Scientist: The target is a bacterial HTH arsR-type domain-containing protein.

Target sequence: MVNEPLMCCEENCVHCEAVKQVGCRMPDEQTARLTSDFFKAFADKTRVRILSALAIHELCVCDIADLLGMTQSAISHQLSFLKQARLVVGRKEGKTVYYTLCDGHIRTILRQGIEHVQEETTGDV

Starting minibinder sequence: PTAYEMKQMLKVALERAKAVTRKADAYALHSELLDYHLRLFDMHDEGASEDLEEAFDIVMDAYDYVEDVINQ

Backbone model:
Amino acid sequence: MVNEPLMCCEENCVHCEAVKQVGCRMPDEQTARLTSDFFKAFADKTRVRILSALAIHELCVCDIADLLGMTQSAISHQLSFLKQARLVVGRKEGKTVYYTLCDGHIRTILRQGIEHVQEETTGDV
Amino acid sequence: PTAYEMKQMLKVALERAKAVTRKADAYALHSELLDYHLRLFDMHDEGASEDLEEAFDIVMDAYDYVEDVINQ
Repeated sequence: MVNEPLMCCEENCVHCEAVKQVGCRMPDEQTARLTSDFFKAFADKTRVRILSALAIHELCVCDIADLLGMTQSAISHQLSFLKQARLVVGRKEGKTVYYTLCDGHIRTILRQGIEHVQEETTGDV
Repeated sequence: PTAYEMKQMLKVALERAKAVTRKADAYALHSELLDYHLRLFDMHDEGASEDLEEAFDIVMDAYDYVEDVINQ
């Protein structure tokens, strides 16, 4: 009983140093929240299809609606959300607004996700 | 909740958005608005209604108020 070590990190265990090292590099609460919100915007089949189309070429609402077989109203609602989530931007040209991905990070994340789910179907083909 | 209930919840969120003054609070409310906005899509898949379209309009109005604080 005497000299039995306390259940704490003061005895220089590997767990103690690993946790300290990780803790210094963790994102703060706000960054974690904003990053969570960012990924929630990808978690929908329709939004993945919209983003995949915009990764190939800029498109207006009419183009996207035609491509996906959906109403312009439904696509417009999705684009409004994607703008608020900072995944897409609109550029006005005359009477038409053309949408693109916000930046190259969006394209990279989308590509990596698609590649990950396709790995078993594309094995040694 | 029903489309009417969501509309009422978003009216409350809009009033909170009009009252927000601190950036930290505006960022938190923006996250809440994104969650409400996502729930509207789930409900829209179940069927459109006038209350649901009004709810979409209300959330867009609320974004404008919180973004004004964020961009100050």

Colleague: All structures and binding outcomes here are computed predictions, not measurements.

Scientist: The first step changes the binder's serine 31 to aspartate, phenylalanine 41 to leucine, tyrosine 63 to arginine and glutamine 72 to alanine. What happens?

Colleague: Predicted affinity is about the same, so the starting design remains the current lead. Asp31 gains a salt bridge with target Arg33, but faces the like charge of target Asp37, which serine hydrogen-bonded. Leu41 and Arg63 keep their predecessors' partners, and position 72 makes no steady contact. Gains and losses may cancel.

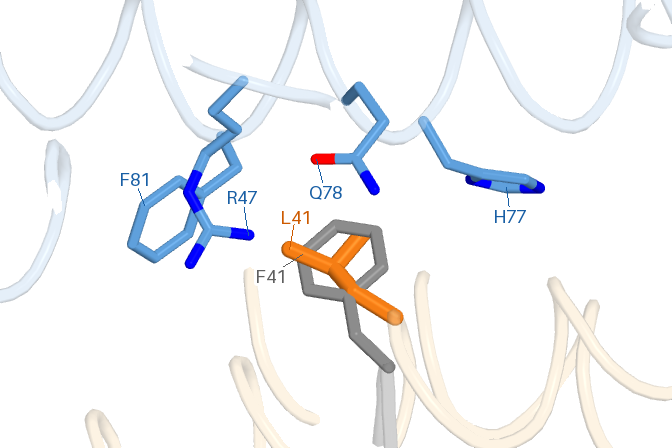
Phenylalanine 41 to leucine, with the old side chain gray, the new one orange, and target Arg47, His77, Gln78 and Phe81 blue. The close-ups each come from a single predicted structure, whose polar contacts are dashed; the text counts only contacts that most of the models share.

Scientist: What about aspartate 45 to lysine, in helix 2?

Colleague: The swap is predicted to be harmless, but isn't kept. Aspartate had no steady partner, while lysine forms a salt bridge with target Asp44. That pairing alone brings no evident gain.

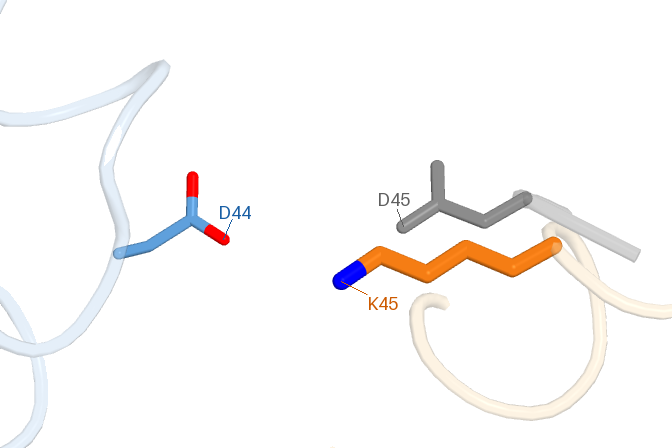
Aspartate 45 to lysine, beside target Asp44.

Scientist: And glutamate 67 to methionine, in helix 3?

Colleague: Predicted affinity is far higher, making this the current lead. Glutamate hydrogen-bonded to target Gln84, which methionine only grazes. Elsewhere, packing shifts: binder Leu34 moves from target Gln84 to Lys40, and binder His44 meets target Ala74. These contacts don't readily explain so large a gain.

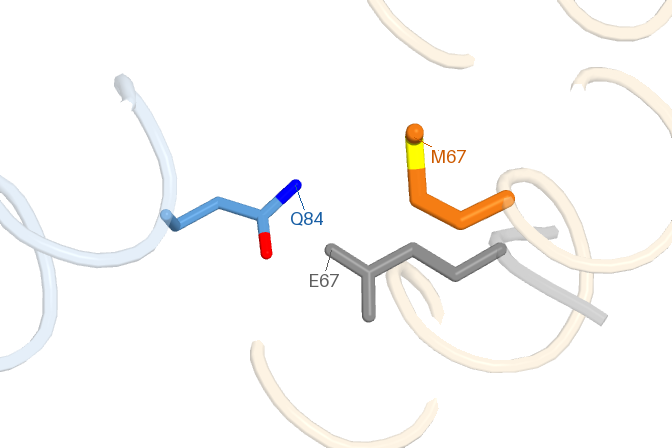
Glutamate 67 to methionine, near target Gln84.

Scientist: How does phenylalanine 41 to proline fare?

Colleague: It scores far below the current lead. The ring lay against target His77, Gln78 and Phe81, whereas proline reaches only Gln78. Proline also lacks the backbone hydrogen-bond donor a helix uses, so it probably distorts helix 2.

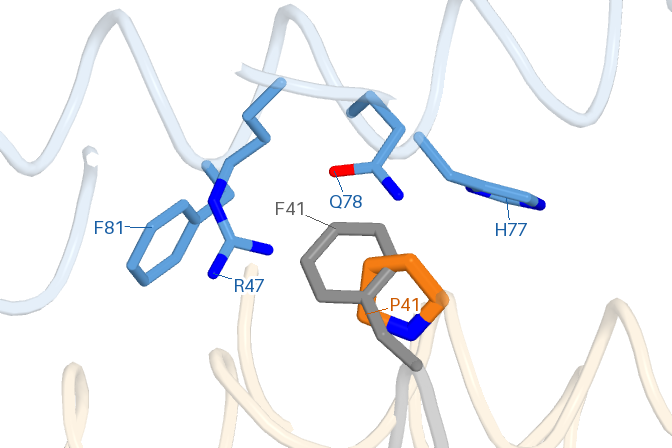
Phenylalanine 41 to proline, with target His77, Gln78 and Phe81.

Scientist: What does methionine 60 to leucine do?

Colleague: It is predicted to weaken binding. Both side chains reach from helix 3 to target Ser80, so the contacts leave the loss unexplained. Branched leucine may fit less comfortably than flexible methionine.

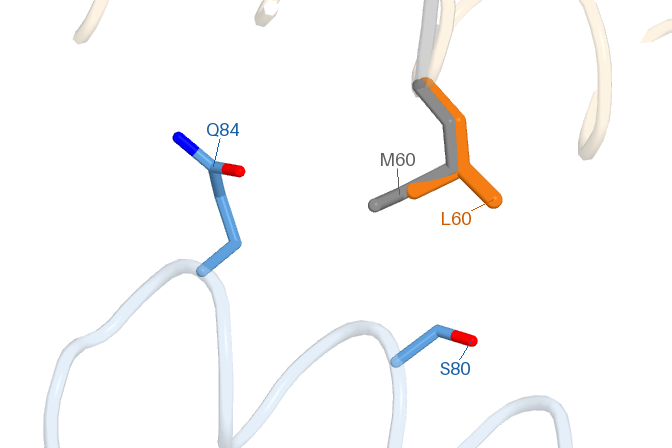
Methionine 60 to leucine, near target Ser80 and Gln84.

Scientist: One helical turn along, what about tyrosine 63 to isoleucine?

Colleague: That design is far less likely to bind, by the model. Isoleucine still touches target Gln84, but its short, branched side chain probably cannot replace the broad face of the ring.

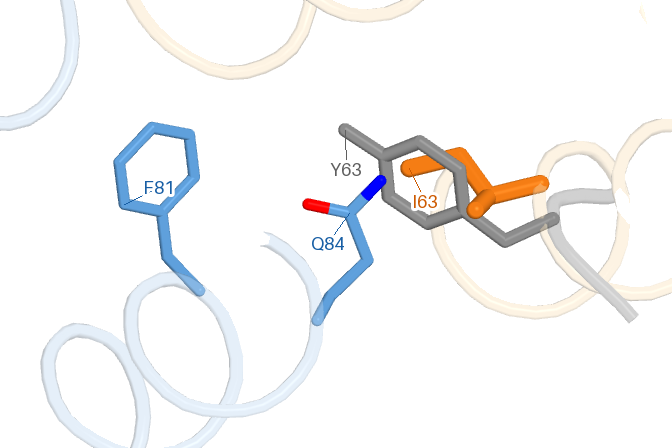
Tyrosine 63 to isoleucine, with target Phe81 and Gln84.

Scientist: This step combines aspartate 35 to phenylalanine, histidine 37 to asparagine, phenylalanine 41 to tyrosine and histidine 44 to aspartate. The result?

Colleague: Together they are predicted to be very harmful. The old helix 2 residues made a salt bridge with target Lys40 and covered target Ala74, His77, Gln78 and Phe81. The new binder cannot be placed reliably, so its contacts are unknown and no single swap takes the blame.

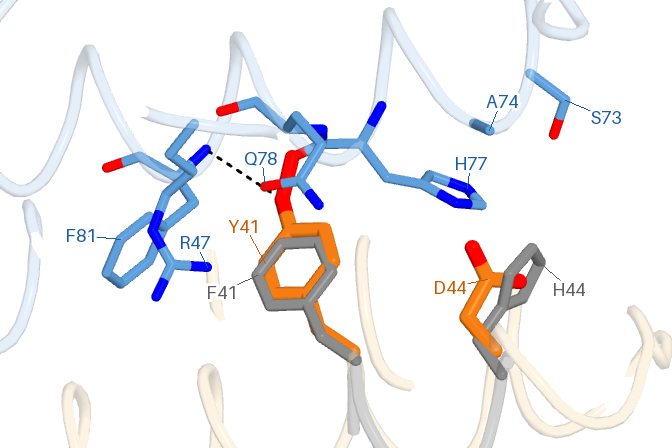
Phenylalanine 41 to tyrosine and histidine 44 to aspartate, with target Ala74, His77, Gln78 and Phe81.

Scientist: What happens with tyrosine 27 to arginine?

Colleague: Predicted affinity is much lower. Tyrosine, on helix 2, rested against the target's Gln30 and Leu34, while arginine just brushes Gln30. A flexible, charged side chain is probably a poor cover for that hydrophobic leucine.

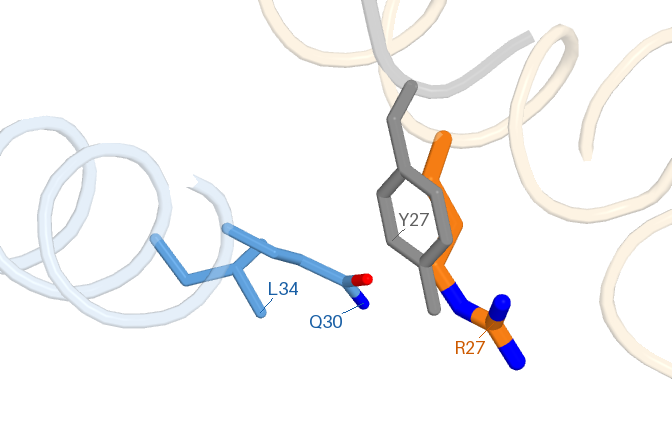
Tyrosine 27 to arginine, beside target Gln30 and Leu34.

Scientist: And tyrosine 63 to glutamine?

Colleague: It scores far below the current lead. Contact with target Gln84 persists, although binder His30 loses its hydrogen bond to that residue. With both a hydrophobic and a polar replacement faring badly, tyrosine's size or shape seems to matter.

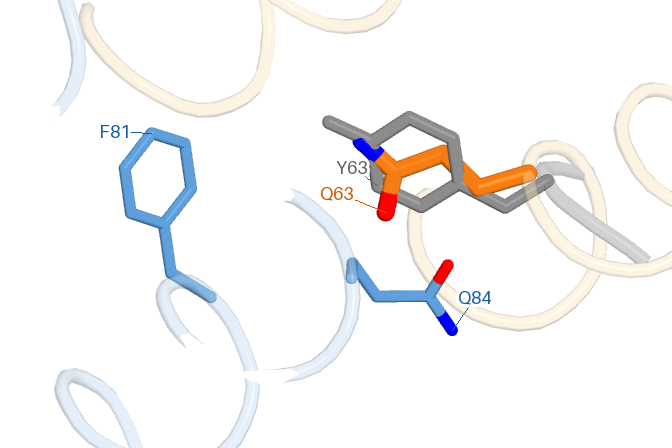
Tyrosine 63 to glutamine, with target Phe81 and Gln84.

Scientist: How about the binder's leucine 34 to isoleucine?

Colleague: The swap is predicted to be harmful. Leucine lay against target Asp37 and Lys40; isoleucine keeps the former and trades the latter for Phe81. Branching next to the backbone may suit this helical site less well.

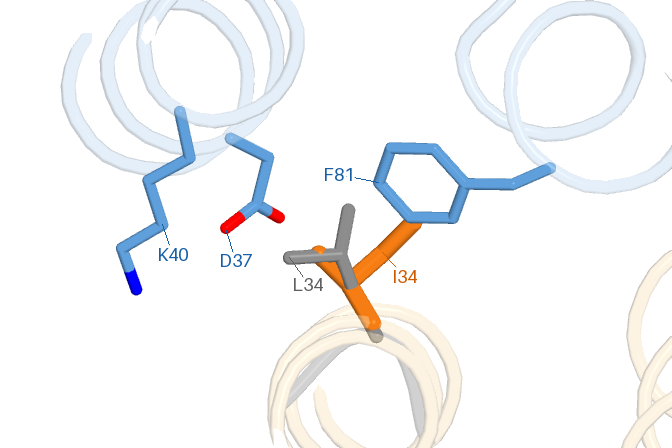
Leucine 34 to isoleucine, with target Asp37, Lys40 and Phe81.

Scientist: What comes of tyrosine 27 to isoleucine, phenylalanine 41 to aspartate, methionine 60 to glutamine and tyrosine 63 to asparagine together?

Colleague: They are predicted to weaken binding greatly, and no dependable bound arrangement emerges. The step removes rings that covered the target's Leu34, Phe81 and Gln84, along with the methionine against its Ser80. Lost packing on both helices is a plausible cause, though the effects can't be separated.

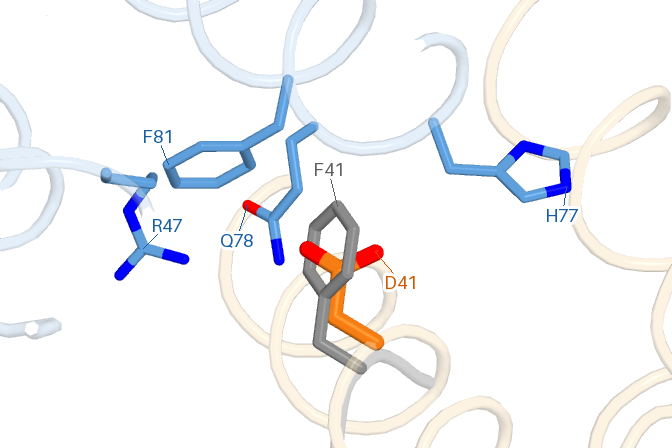
Phenylalanine 41 to aspartate, with target His77, Gln78 and Phe81.

Scientist: And phenylalanine 41 to leucine on its own?

Colleague: It scores above the current lead and takes its place. Leucine keeps the ring's contacts with target His77, Gln78 and Phe81. Binder His44 now reaches target His77, and binder Leu34 trades target Lys40 for Gln84 and Ala85. A smaller hydrophobic side chain may let helix 2 settle better, a benefit possibly masked in the first step.

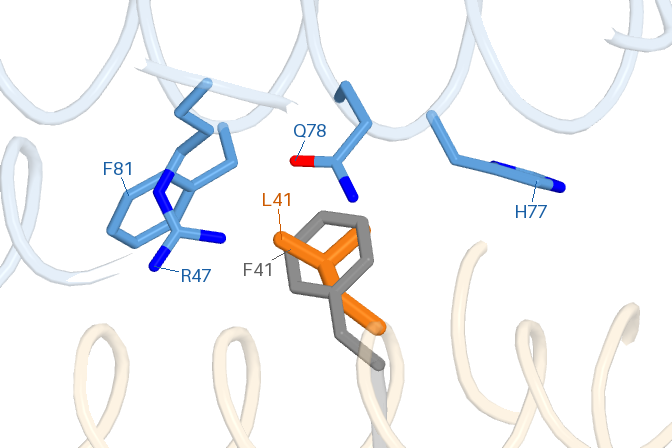
Phenylalanine 41 to leucine, with target Arg47, His77, Gln78 and Phe81.

Scientist: Next come histidine 37 to tryptophan, leucine 41 to tyrosine, histidine 44 to threonine and phenylalanine 56 to asparagine. How do they do?

Colleague: By the model, this design is much less likely to bind, and its placement is uncertain. The old residues lined the target helix from Ser73 to Phe81. Larger rings at binder positions 37 and 41 might crowd it while smaller residues at 44 and 56 leave gaps, but neither idea is isolated here.

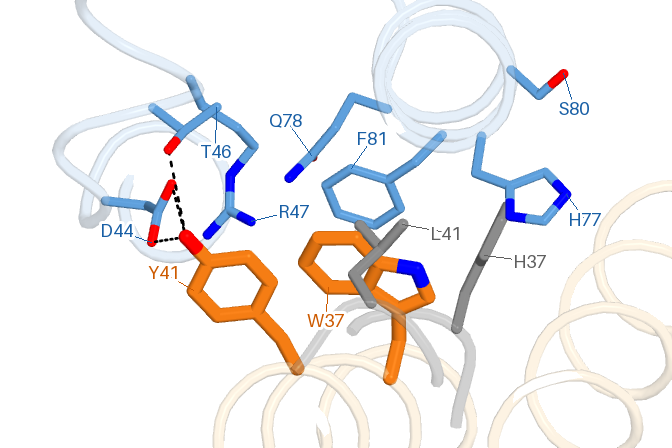
Leucine 41 to tyrosine and histidine 37 to tryptophan, with target His77, Gln78, Ser80 and Phe81.

Scientist: What about leucine 38 to aspartate?

Colleague: Predicted affinity is essentially unchanged, and leucine stays. It packed against target Lys40 and Phe81; aspartate keeps the Phe81 contact and forms a salt bridge with target Arg47. That positive neighbour may compensate for the lost hydrophobic surface.

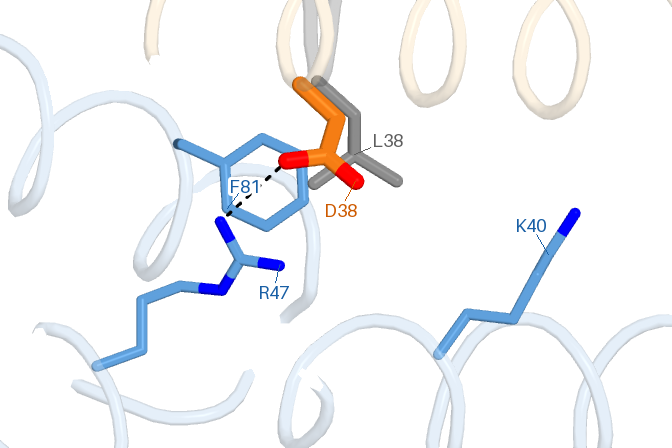
Leucine 38 to aspartate, with target Lys40, Arg47 and Phe81.

Scientist: And methionine 67 to glutamine?

Colleague: It scores level with the current lead and isn't carried forward. Either side chain only skims target Arg86, in a loop, which suggests that methionine's earlier benefit didn't come from a specific hydrophobic contact.

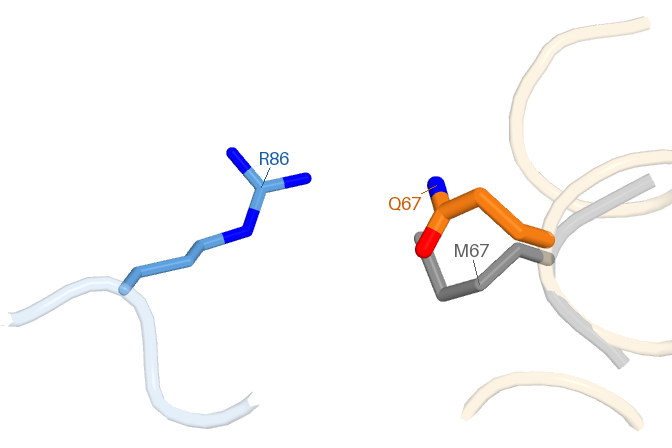
Methionine 67 to glutamine, near target Arg86.

Scientist: What about combining leucine 34 to methionine, aspartate 45 to lysine, valine 59 to glutamine and methionine 67 to glutamate?

Colleague: This step is predicted to strengthen binding and gives the new current lead. Met34 keeps target Asp37 and Phe81, exchanging target Gln84 and Ala85 for Ala41. Lys45 turns a like-charge encounter with target Asp44 into a salt bridge. Gln59 hydrogen-bonds to target Gln84, where valine had no steady contact, and Glu67 remains marginal beside target Arg86.

Binder His37 and Tyr63 also gain hydrogen bonds to target Gln84, the latter to its backbone, while binder Met60 leaves target Ser80. Better polar matching may explain the gain, but the credit belongs to the combination.

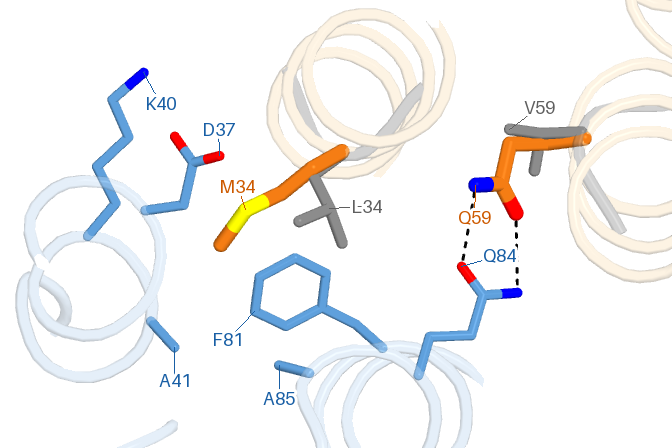
Leucine 34 to methionine and valine 59 to glutamine, with target Asp37, Ala41, Phe81 and Gln84.

Scientist: How does methionine 34 to histidine compare?

Colleague: It is predicted to be harmless but no better, so methionine stays. Histidine loses target Ala41, keeps target Asp37 and Phe81, and hydrogen-bonds to that aspartate's backbone. The new bond may offset the lost packing.

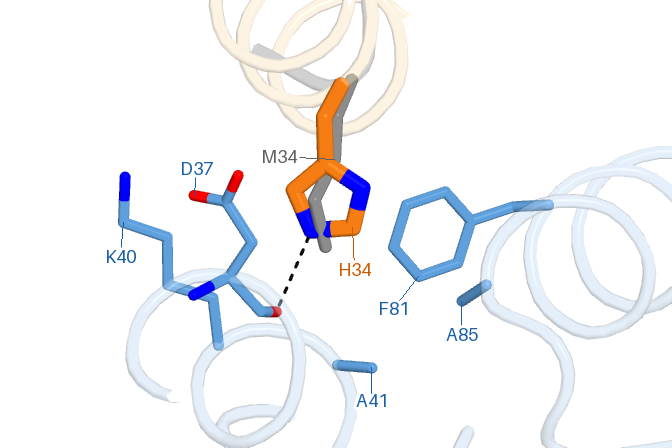
Methionine 34 to histidine, with target Asp37, Ala41 and Phe81.

Scientist: And tyrosine 27 to arginine, leucine 41 to glutamine, aspartate 61 to glutamate and glutamate 67 to glutamine?

Colleague: Predicted affinity is far lower. Arg27 loses tyrosine's contact with target Leu34. Gln41 trades packing against target His77, Gln78 and Phe81 for hydrogen bonds to target Arg47 and Gln78, while Glu61 and Gln67 have no steady partners. Arg27 was already very unfavorable alone, so this says little about Gln41 itself.

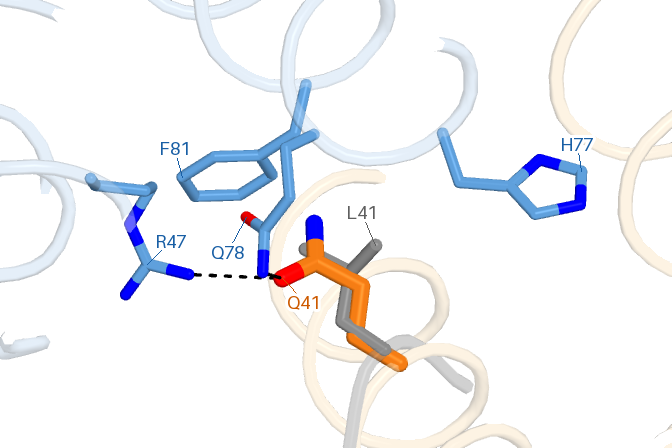
Leucine 41 to glutamine, with target Arg47, His77, Gln78 and Phe81.

Scientist: What happens with leucine 38 to phenylalanine, leucine 41 to phenylalanine, glutamate 53 to glutamine and phenylalanine 56 to arginine?

Colleague: The design scores far below the current lead, with no trustworthy placement on the target. Both leucines touched target Phe81, while Glu53 hydrogen-bonded to target His77 and Phe56 lay against it. Crowding the first site and disturbing the second could both contribute.

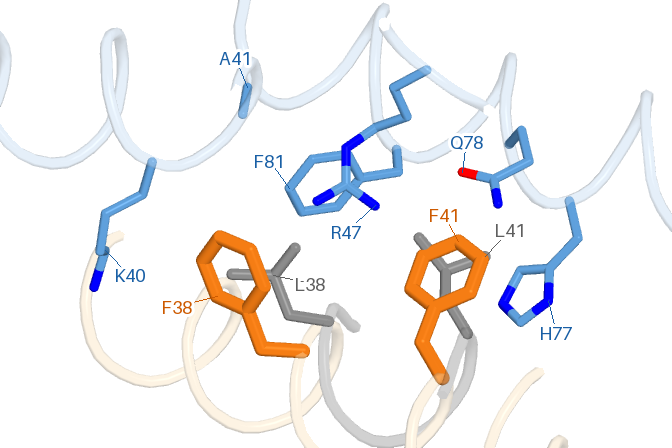
Leucine 41 to phenylalanine and leucine 38 to phenylalanine, with target Lys40, His77, Gln78 and Phe81.

Scientist: Which design comes out best overall?

Colleague: The one carrying Met34, Leu41, Lys45 and Gln59, with position 67 back at its original glutamate. Its predicted affinity is far higher than the starting design's, and its interface is confidently modelled.

Final sequence: PTAYEMKQMLKVALERAKAVTRKADAYALHSELMDYHLRLLDMHKEGASEDLEEAFDIQMDAYDYVEDVINQ

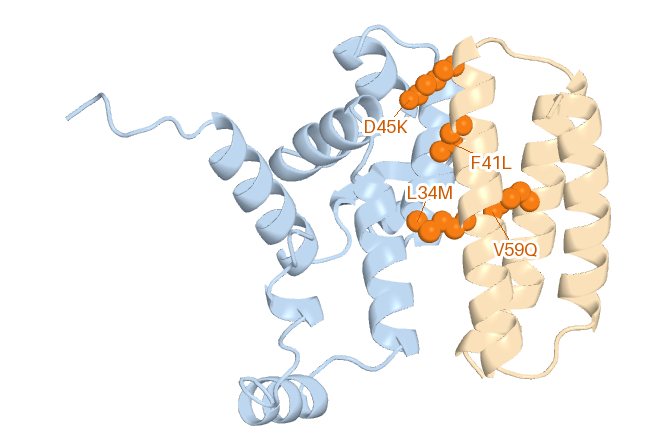
The final complex, with the target pale blue, the binder pale orange and side chains that differ from the start as orange spheres.

Scientist: So what does this target want from a binder?

Colleague: The predictions favor close packing along the target helix bearing His77, Phe81 and Gln84. On binder helix 2, that means leucine over phenylalanine at 41, and methionine or histidine at 34, where isoleucine does worse than leucine. Position 38 accepts leucine or aspartate. Tyrosine is favored at 27, against target Leu34, and at 63, against target Gln84.

Around that core, the best design pairs binder His37 and Gln59 with target Gln84, and binder His44, Glu53 and Phe56 with target His77. Binder Asp35 and Lys45 complement target Lys40 and Asp44, although none of these surrounding contacts is shown to help alone. Position 67 can matter despite little contact, for unclear reasons.

The predictions argue against proline at 41, leucine in place of methionine at 60, replacing either interface tyrosine, and changing many packing residues at once. They also suggest that an added salt bridge or hydrogen bond need not, by itself, raise predicted affinity.